The target is a DUF924 domain-containing protein from Woeseiaceae.

Target sequence: MNETTAADVLKFWFDDIEKVRWFKSDPDFDRELEERFGALLAAARNGELTDWCETASGYLALIIVLDQFSRNIFRGRADAFAADDQALQLTLDGIDKGIDEELTLEQRSFFYLPLRHAEDLVMQQLGLRKTRELNAAGYGSDKYALNHLQLIERFGRFPHRNRVLGRADTIEEAQYLADGSAGF

Starting nanobody, numbered sequentially along the chain: QVQLVESGGGLVQAGDSLRLSCAASGLTFDDYIMGWFRQAPGREREFVASILWNGAAFYGTDSVKGRFAISRDNAKNTMYLQMNSLKPEDTAVYYCAAKEEYGEGRAFVYWGQGTQVTVSS

Structure prediction before any mutation:
């Protein structure tokens, strides 16, 4: 039995760590997550934590484990994305059931991230709408949601995933990845 | 921990060639897009060239295209810029830079200290 609880996950993610760590590539942080939560992630992927969906907090914690911890623990490997469909289904089901409406604005921003991570235009459009609802309520900006949508509109997929997923770049994707004039 | 160190700069005559090197440490080199930038006095820093993990190369302006060649040796964690037919307007500090290929950001986040290239007439 896994001893880590949904409350442990939420405390760690929202209370224990500096929020800047959410947005940084940091090998020490990635290793810390793997050591502490690697077994939990495996259990979540195997469908062993469905009882966490009995509360809004548990529902969110499961999405964070599947969507966010995967990206830290498997950074630079295809397995970082392997649970994306599972996390996306939880997000869609949770929206349909109003689970997201029980969460704080900051918590909701993570509840919706699987939409932004989908290589699917309809999911990206829903993700942008949900982000803008948070913006209208005073939380965050639509910068990243809009950027992700624009990539899916332009390429149908995220070019930065091509190498780790074994997908050959198109010429236009390689130019996008290599373009140094856009931001330094 | 991450370090990018340029070498190979110097004072040369117009028409000469130089080869710049960038030695990288503290990163998994193969996971990075590598780039060269330059900055002349009083000017904004300018993109020169970049190179993907597999050797695909891209160049920033027509003025360097055909004269400069970027390359990388992943076994040696080193990137190169071969500069041929140098002109006085190529005078600048040249910077090595890196960004993760799988990262969502487009900005180069690691930078070297720069190496001076001076081309006299």
């Amino acid at each position: 039995m896994n001893e880590t609880t949904a409350a442990d996950v939420l405390k760690f993610w929202f209370d224990d760590i500096e929020k800047v760590r959410w947005f940084k590539s940091d090998p020490d942080f990635d290793r810390e997550l793997e050591e502490r939560f690697g077994a939990l992630l495996a259990a979540a992927r195997n469908g062993e934590l469905t009882d966490w969906c009995e509360t809004a907090s548990g529902y969110l914690a499961l999405i964070i484990v599947l969507d966010q911890f995967s990206r830290n623990i498997f950074r630079g490997r295809a397995d970082a994305f392997a649970a994306d469909d599972q996390a996306l289904q939880l997000t869609l089901d949770g929206i349909d059931k109003g689970i997201d409406e029980e969460l704080t604005l900051e918590q909701r921003s993570f509840f919706y991230l699987p939409l932004r991570h989908a290589e699917d235009l309809v999911m990206q459009q829903l993700g942008l709408r949900k982000t803008r609802e948070l913006n209208a309520a005073g939380y965050g900006s639509d910068k990243y949601a809009l950027n992700h949508l624009q990539l899916i509109e332009r390429f149908g997929r995220f070019p930065h995933r091509n190498r780790v997923l074994g997908r050959a770049d198109t010429i236009e994707e390689a130019q996008y990845l290599a373009d140094g004039s856009a931001g330094f | 921990q991450v370090q990018l160190v340029e070498s190979g700069g110097g004072l040369v005559q117009a028409g000469d060639s130089l080869r710049l090197s960038c030695a990288a440490s503290g990163l998994t080199f193969d996971d990075y897009i590598m780039g060269w930038f330059r900055q002349a006095p009083g000017r904004e820093r300018e993109f020169v060239a970049s190179i993907l993990w597999n050797g695909a190369a891209f160049y920033g302006t027509d003025s360097v295209k055909g004269r400069f060649a970027i390359s990388r040796d992943n076994a040696k964690n080193t990137m190169y810029l071969q500069m041929n037919s140098l002109k006085p307007e190529d005078t600048a500090v040249y910077y090595c830079a890196a960004k993760e290929e799988y990262g969502e950001g487009r900005a180069f986040v690691y930078w070297g200290q720069g190496t001076q290239v001076t081309v006299s007439s």

All structures and binding changes here are computational predictions, not experimental observations.

Round 1 makes three mutations in the binder's CDR3, E100Y, G103P and R106D, and the variant scores far below the starting design. It cannot be placed reliably on the target, so only the old contacts offer clues. R106 rests against target Y176, while E100 and G103 just graze target S25 and H160. Aspartate shortens residue 106 and reverses its charge, and proline restricts the backbone; either could disturb the loop.

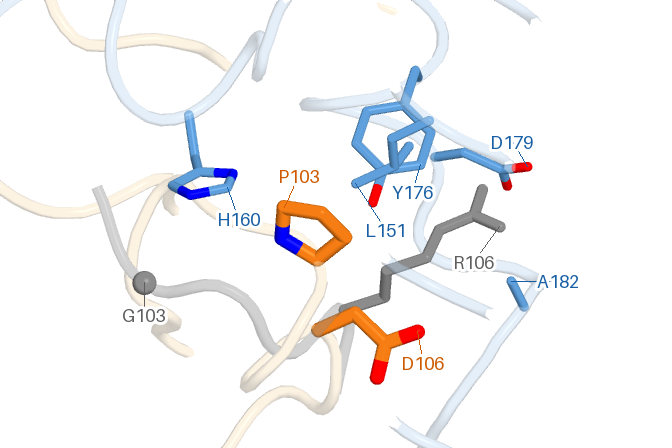
R106D and G103P overlaid on the earlier pose near target H160, Y176 and D179, with old side chains gray, new ones orange and target residues blue. In every panel, a dashed line is a polar contact in that particular model; the discussion ignores those that don't recur across predictions.

Round 2 combines D31Q, F58H and E100T. Predicted affinity is much lower, and the binding mode is uncertain. In the starting design, D31 in CDR1 forms a salt bridge with target R163, and F58 in CDR2 covers target A174, Q175 and A178. A smaller, more polar histidine may suit that alanine-rich helix poorly, though the mutations cannot be separated.

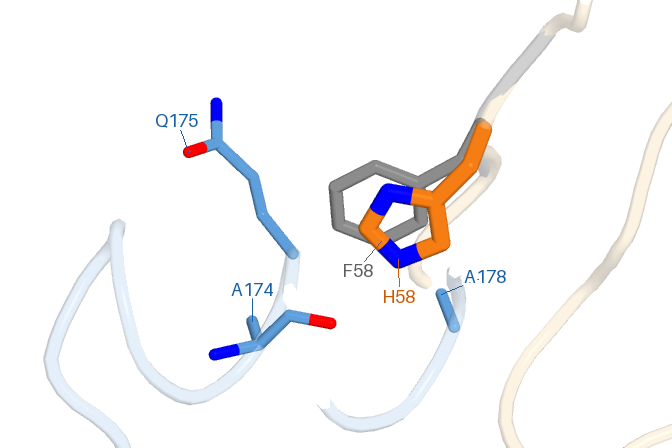
F58H overlaid on the earlier pose beside target A174, Q175 and A178.

In round 3, D30P, I33M and R106S are computed to be strongly unfavorable, with no dependable model of the complex. The backbone of D30 originally hydrogen-bonds to target R163, and I33, also in CDR1, lies against target L177. Proline could distort that backbone, methionine is more flexible than isoleucine, and serine at 106 probably cannot reach target Y176.

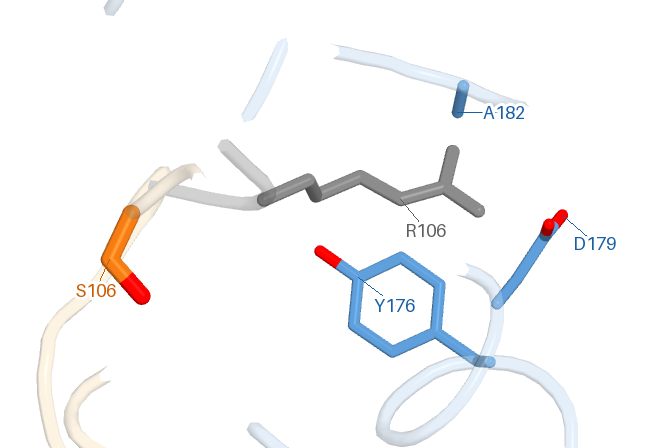
R106S overlaid on the earlier pose near target Y176, D179 and A182.

Round 4 introduces L52F, E100Q and E101P, and is predicted to bind far more weakly. Its position on the target is unresolved. L52 in CDR2 fits against target A174, L177 and A178, where a phenyl ring may be too bulky. Replacing E101 removes a negative charge close to target D169, but any benefit is hidden in this combination.

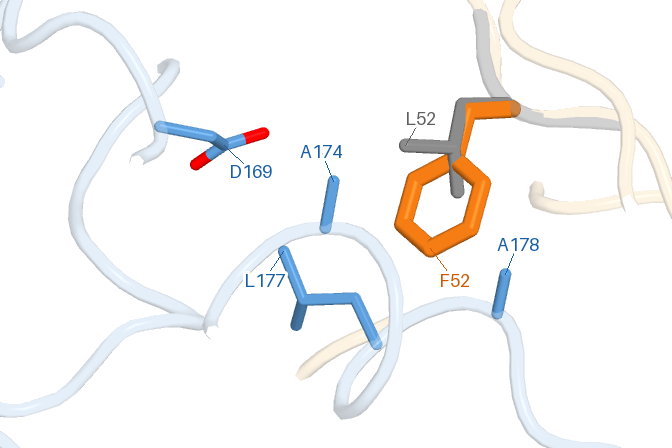
L52F overlaid on the earlier pose among target D169, A174, L177 and A178.

Round 5 pairs Y102S with A107Q, both in CDR3, and scores well below the best design so far. Y102 leans on target G76, and A107 only brushes target G183. The variant has no trustworthy pose, and these modest contacts do not explain so large a drop.

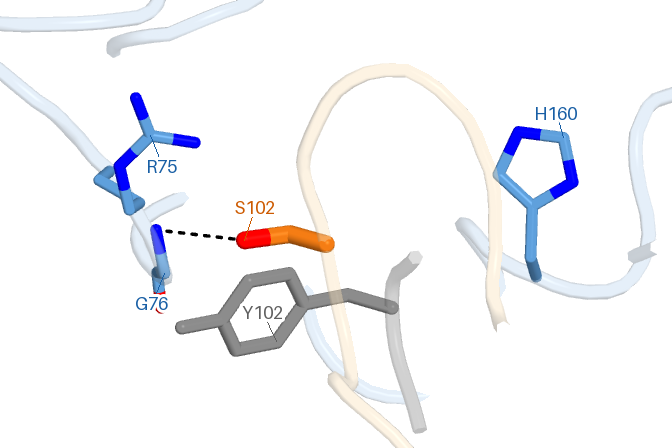
Y102S with target R75, G76 and H160.

With L52F, E104Q and R106K in round 6, predicted affinity is far lower and no clear binding geometry emerges. E104 in CDR3 normally hydrogen-bonds to target H148 and sits against target H160. Glutamine keeps its length but loses the charge, while lysine at 106 lacks the flat guanidinium group that may suit target Y176. L52F also recurs, leaving several possible causes.

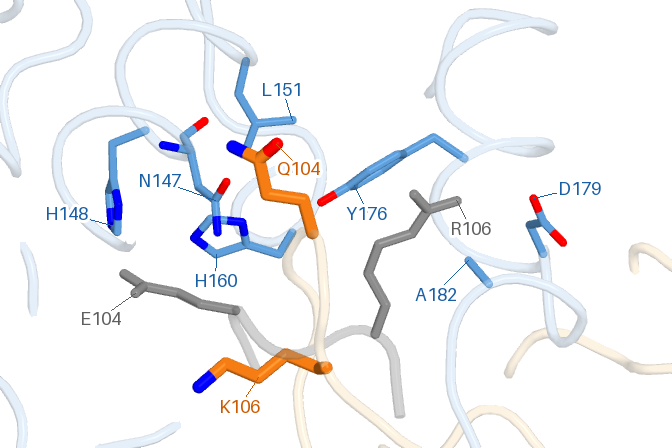
E104Q and R106K overlaid on the earlier pose near target H148, H160, Y176 and D179.

Round 7 tries F58V, E104D and F108L, a set computed to be very unfavorable. The complex is too uncertain to read. Valine offers less surface than F58 to the target helix around A178, and aspartate, one carbon shorter than E104, may fall short of target H148. F108 in CDR3 has only light contact with target G180 and G183 to lose.

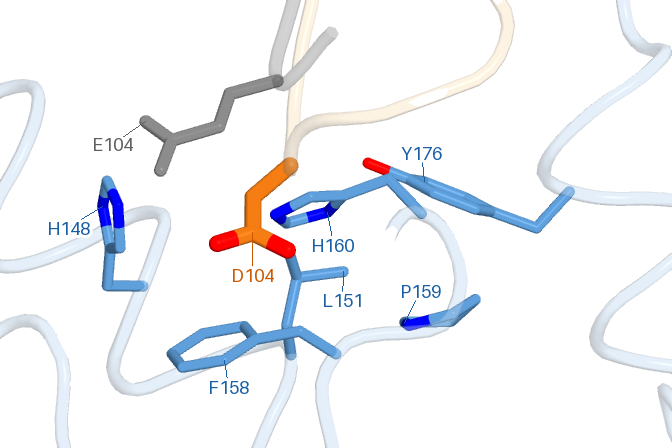
E104D overlaid on the earlier pose near target H148, L151 and H160.

Round 8 brings together S50K, Y102F and E104G. This variant is predicted to bind much more weakly and has no well-defined placement. S50 in CDR2 hydrogen-bonds to the backbone of target A178, a close approach that probably leaves little room for lysine. Glycine at 104 removes the side chain that meets both target histidines, whereas Y102F removes just a hydroxyl.

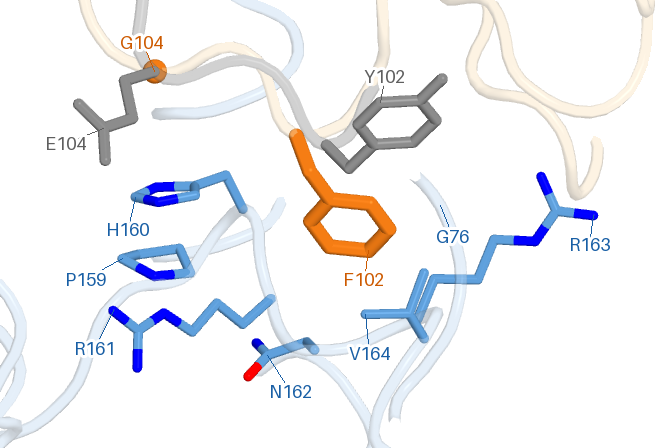
Y102F and E104G overlaid on the earlier pose near target G76, H160, R163 and V164.

In round 9, Y102S and G103M score far below the best design so far, again without a reliable complex. Serine gives up the ring that meets target G76. Methionine adds a long side chain where G103 skims target H160, so crowding is possible, but the old contacts cannot establish it.

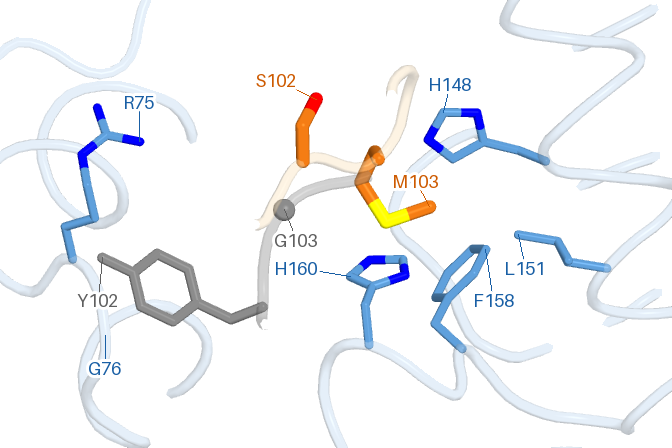
G103M and Y102S overlaid on the earlier pose near target G76, H148 and H160.

Round 10 makes L52V, E100D and Y102K. Predicted affinity is much lower, and the pose is undetermined. Valine may be too short to fill the space L52 occupies against target A174, L177 and A178. Lysine at 102 also brings positive charge toward a region containing target R75 and R163.

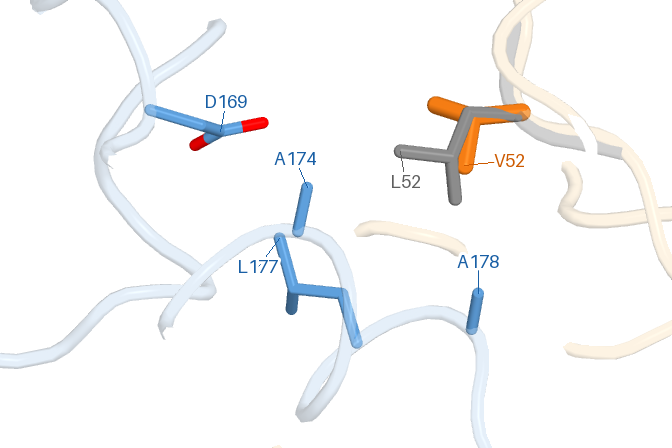
L52V overlaid on the earlier pose among target A174, L177 and A178.

The W53S and V109D pair in round 11 is computed to be strongly unfavorable, and no convincing complex forms in the model. W53 in CDR2 lies against target R163, while V109 in CDR3 has no persistent target contact. A new negative charge at 109 might affect the loop indirectly, but the contacts leave the cause open.

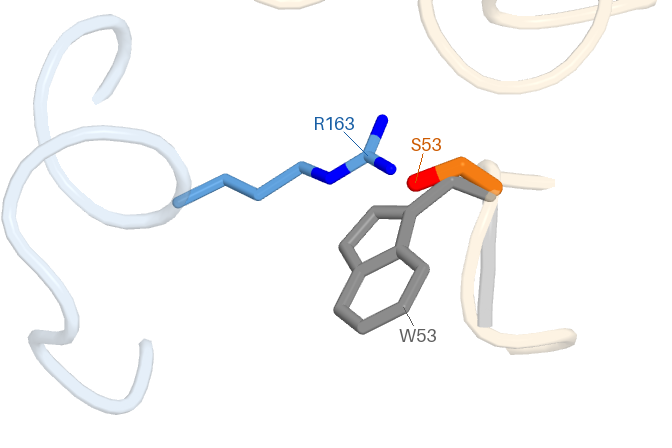
W53S overlaid on the earlier pose beside target R163.

Round 12 tests D30I with Y102F and scores about level with the best design so far. I30 keeps the hydrogen bond to target R163, as a backbone interaction allows. F102 retains target G76 and adds contact with target R163 and V164. Elsewhere, binder K99 loses its hydrogen bond to the backbone of target L177, and binder E101 no longer sits close to the like-charged target D169. These changes may offset one another, and the starting design stays in place.

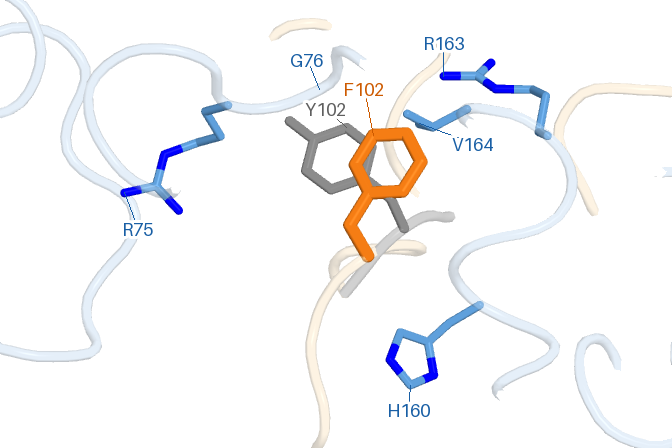
Y102F with target G76, R163 and V164.

Round 13 combines D30S and E100L, and the variant is predicted to bind more tightly. S30 preserves the backbone hydrogen bond to target R163, and L100, like the glutamate before it, only grazes target S25. Removing two acidic side chains that form no salt bridge could lower the cost of shedding water, but the contacts at these positions do not account for the gain. Both mutations are carried forward.

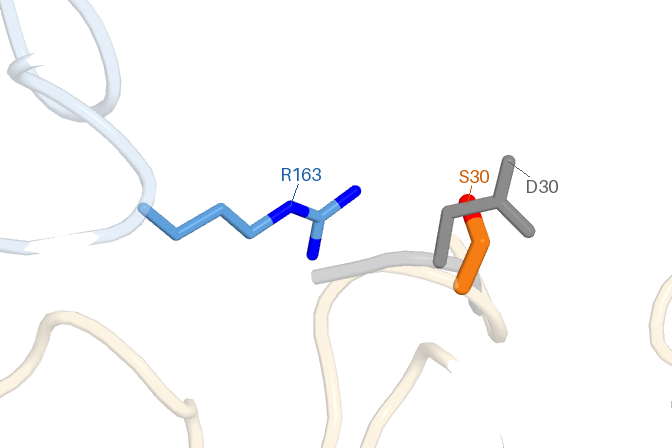
D30S beside target R163.

Round 14 adds W53S, Y102S and V109H, and predicted affinity is higher than for the round 13 design. Both serines make less contact than the rings they replace. S53 just reaches target R163, and S102 lightly touches target G76, H160 and V164, where tyrosine had pressed on G76 and V164. H109 still has no lasting target contact.

Elsewhere, binder L100 now rests on target R75, and binder R106 lies against target F184 and hydrogen-bonds to its backbone. A salt bridge that binder E101 makes to target R163 in the round 13 design is lost. The smaller side chains may let the loops settle differently. Both serine mutations appeared in earlier low-scoring variants, so their effect seems to depend on the surrounding sequence. All three mutations are kept.

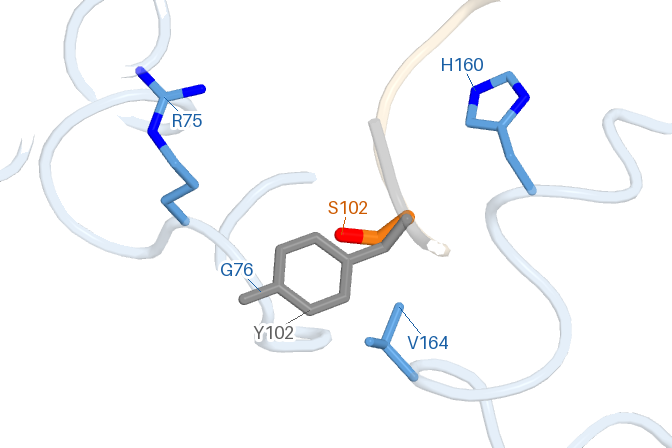
Y102S with target R75, G76, H160 and V164.

In round 15, D31V, G103A and A107Q score above the best design so far. V31 gives up the salt bridge to target R163 and merely brushes target G76. A103 stays in light contact with target H160, and the longer Q107 fits against target G183, which alanine hardly reached. Binder N54 also gains contact with target R163, and binder S102 closes on target V164. This added packing may outweigh the lost salt bridge, though no single mutation can be credited. All three are retained.

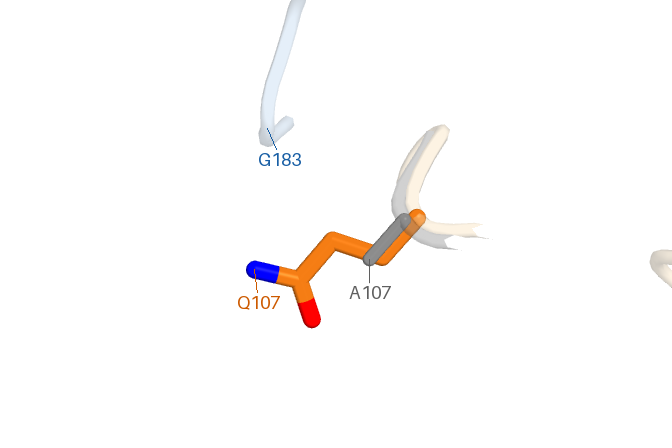
A107Q beside target G183.

The round 15 design is the best overall, carrying D30S, D31V, W53S, E100L, Y102S, G103A, A107Q and V109H. It is predicted to bind far more tightly than the start, with moderate confidence in the modelled interface.

Final sequence: QVQLVESGGGLVQAGDSLRLSCAASGLTFSVYIMGWFRQAPGREREFVASILSNGAAFYGTDSVKGRFAISRDNAKNTMYLQMNSLKPEDTAVYYCAAKLESAEGRQFHYWGQGTQVTVSS

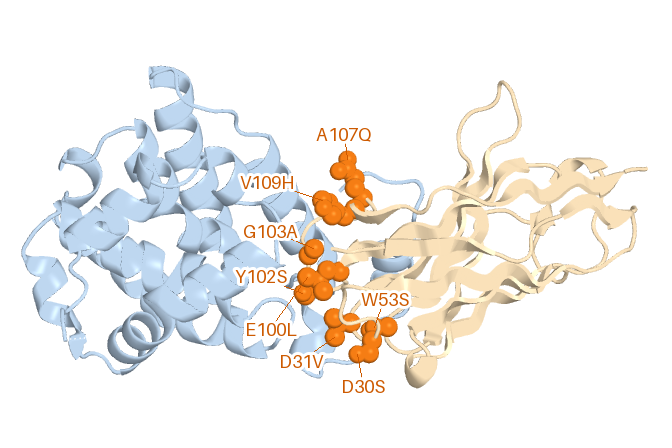
The final complex, with the target pale blue, the binder pale orange and side chains that differ from the start as orange spheres.

The predictions favor a binder that covers the target's A174–A178 helix with hydrophobic side chains: isoleucine at 33, leucine at 52 and phenylalanine at 58, with a small serine at 50 bonding to the backbone of target A178. Framework F37 and F47 meet the target loop at G180. In CDR3, they favor glutamate at 104 for target H148 and H160, and arginine at 106. In the final model, that arginine forms a salt bridge with target D179, hydrogen-bonds to the backbones of target Y176, G183 and F184, and lies against target Y176, A182 and F184.

Around the edge, the favored combination has S53 hydrogen-bonding to target R163, with N54 and E101 alongside, L100 on target R75, S102 on target V164 and Q107 on target G183. Acids at binder positions 30, 31 and 100 appear dispensable, as do the rings at 53 and 102 in the right context.

The predictions argue against replacing binder residues 33, 50, 52, 58, 104 or 106, even conservatively, and against prolines in CDR1 or CDR3. Every such variant scores far lower, but each carries other mutations too, so these cautions are inferences from combinations.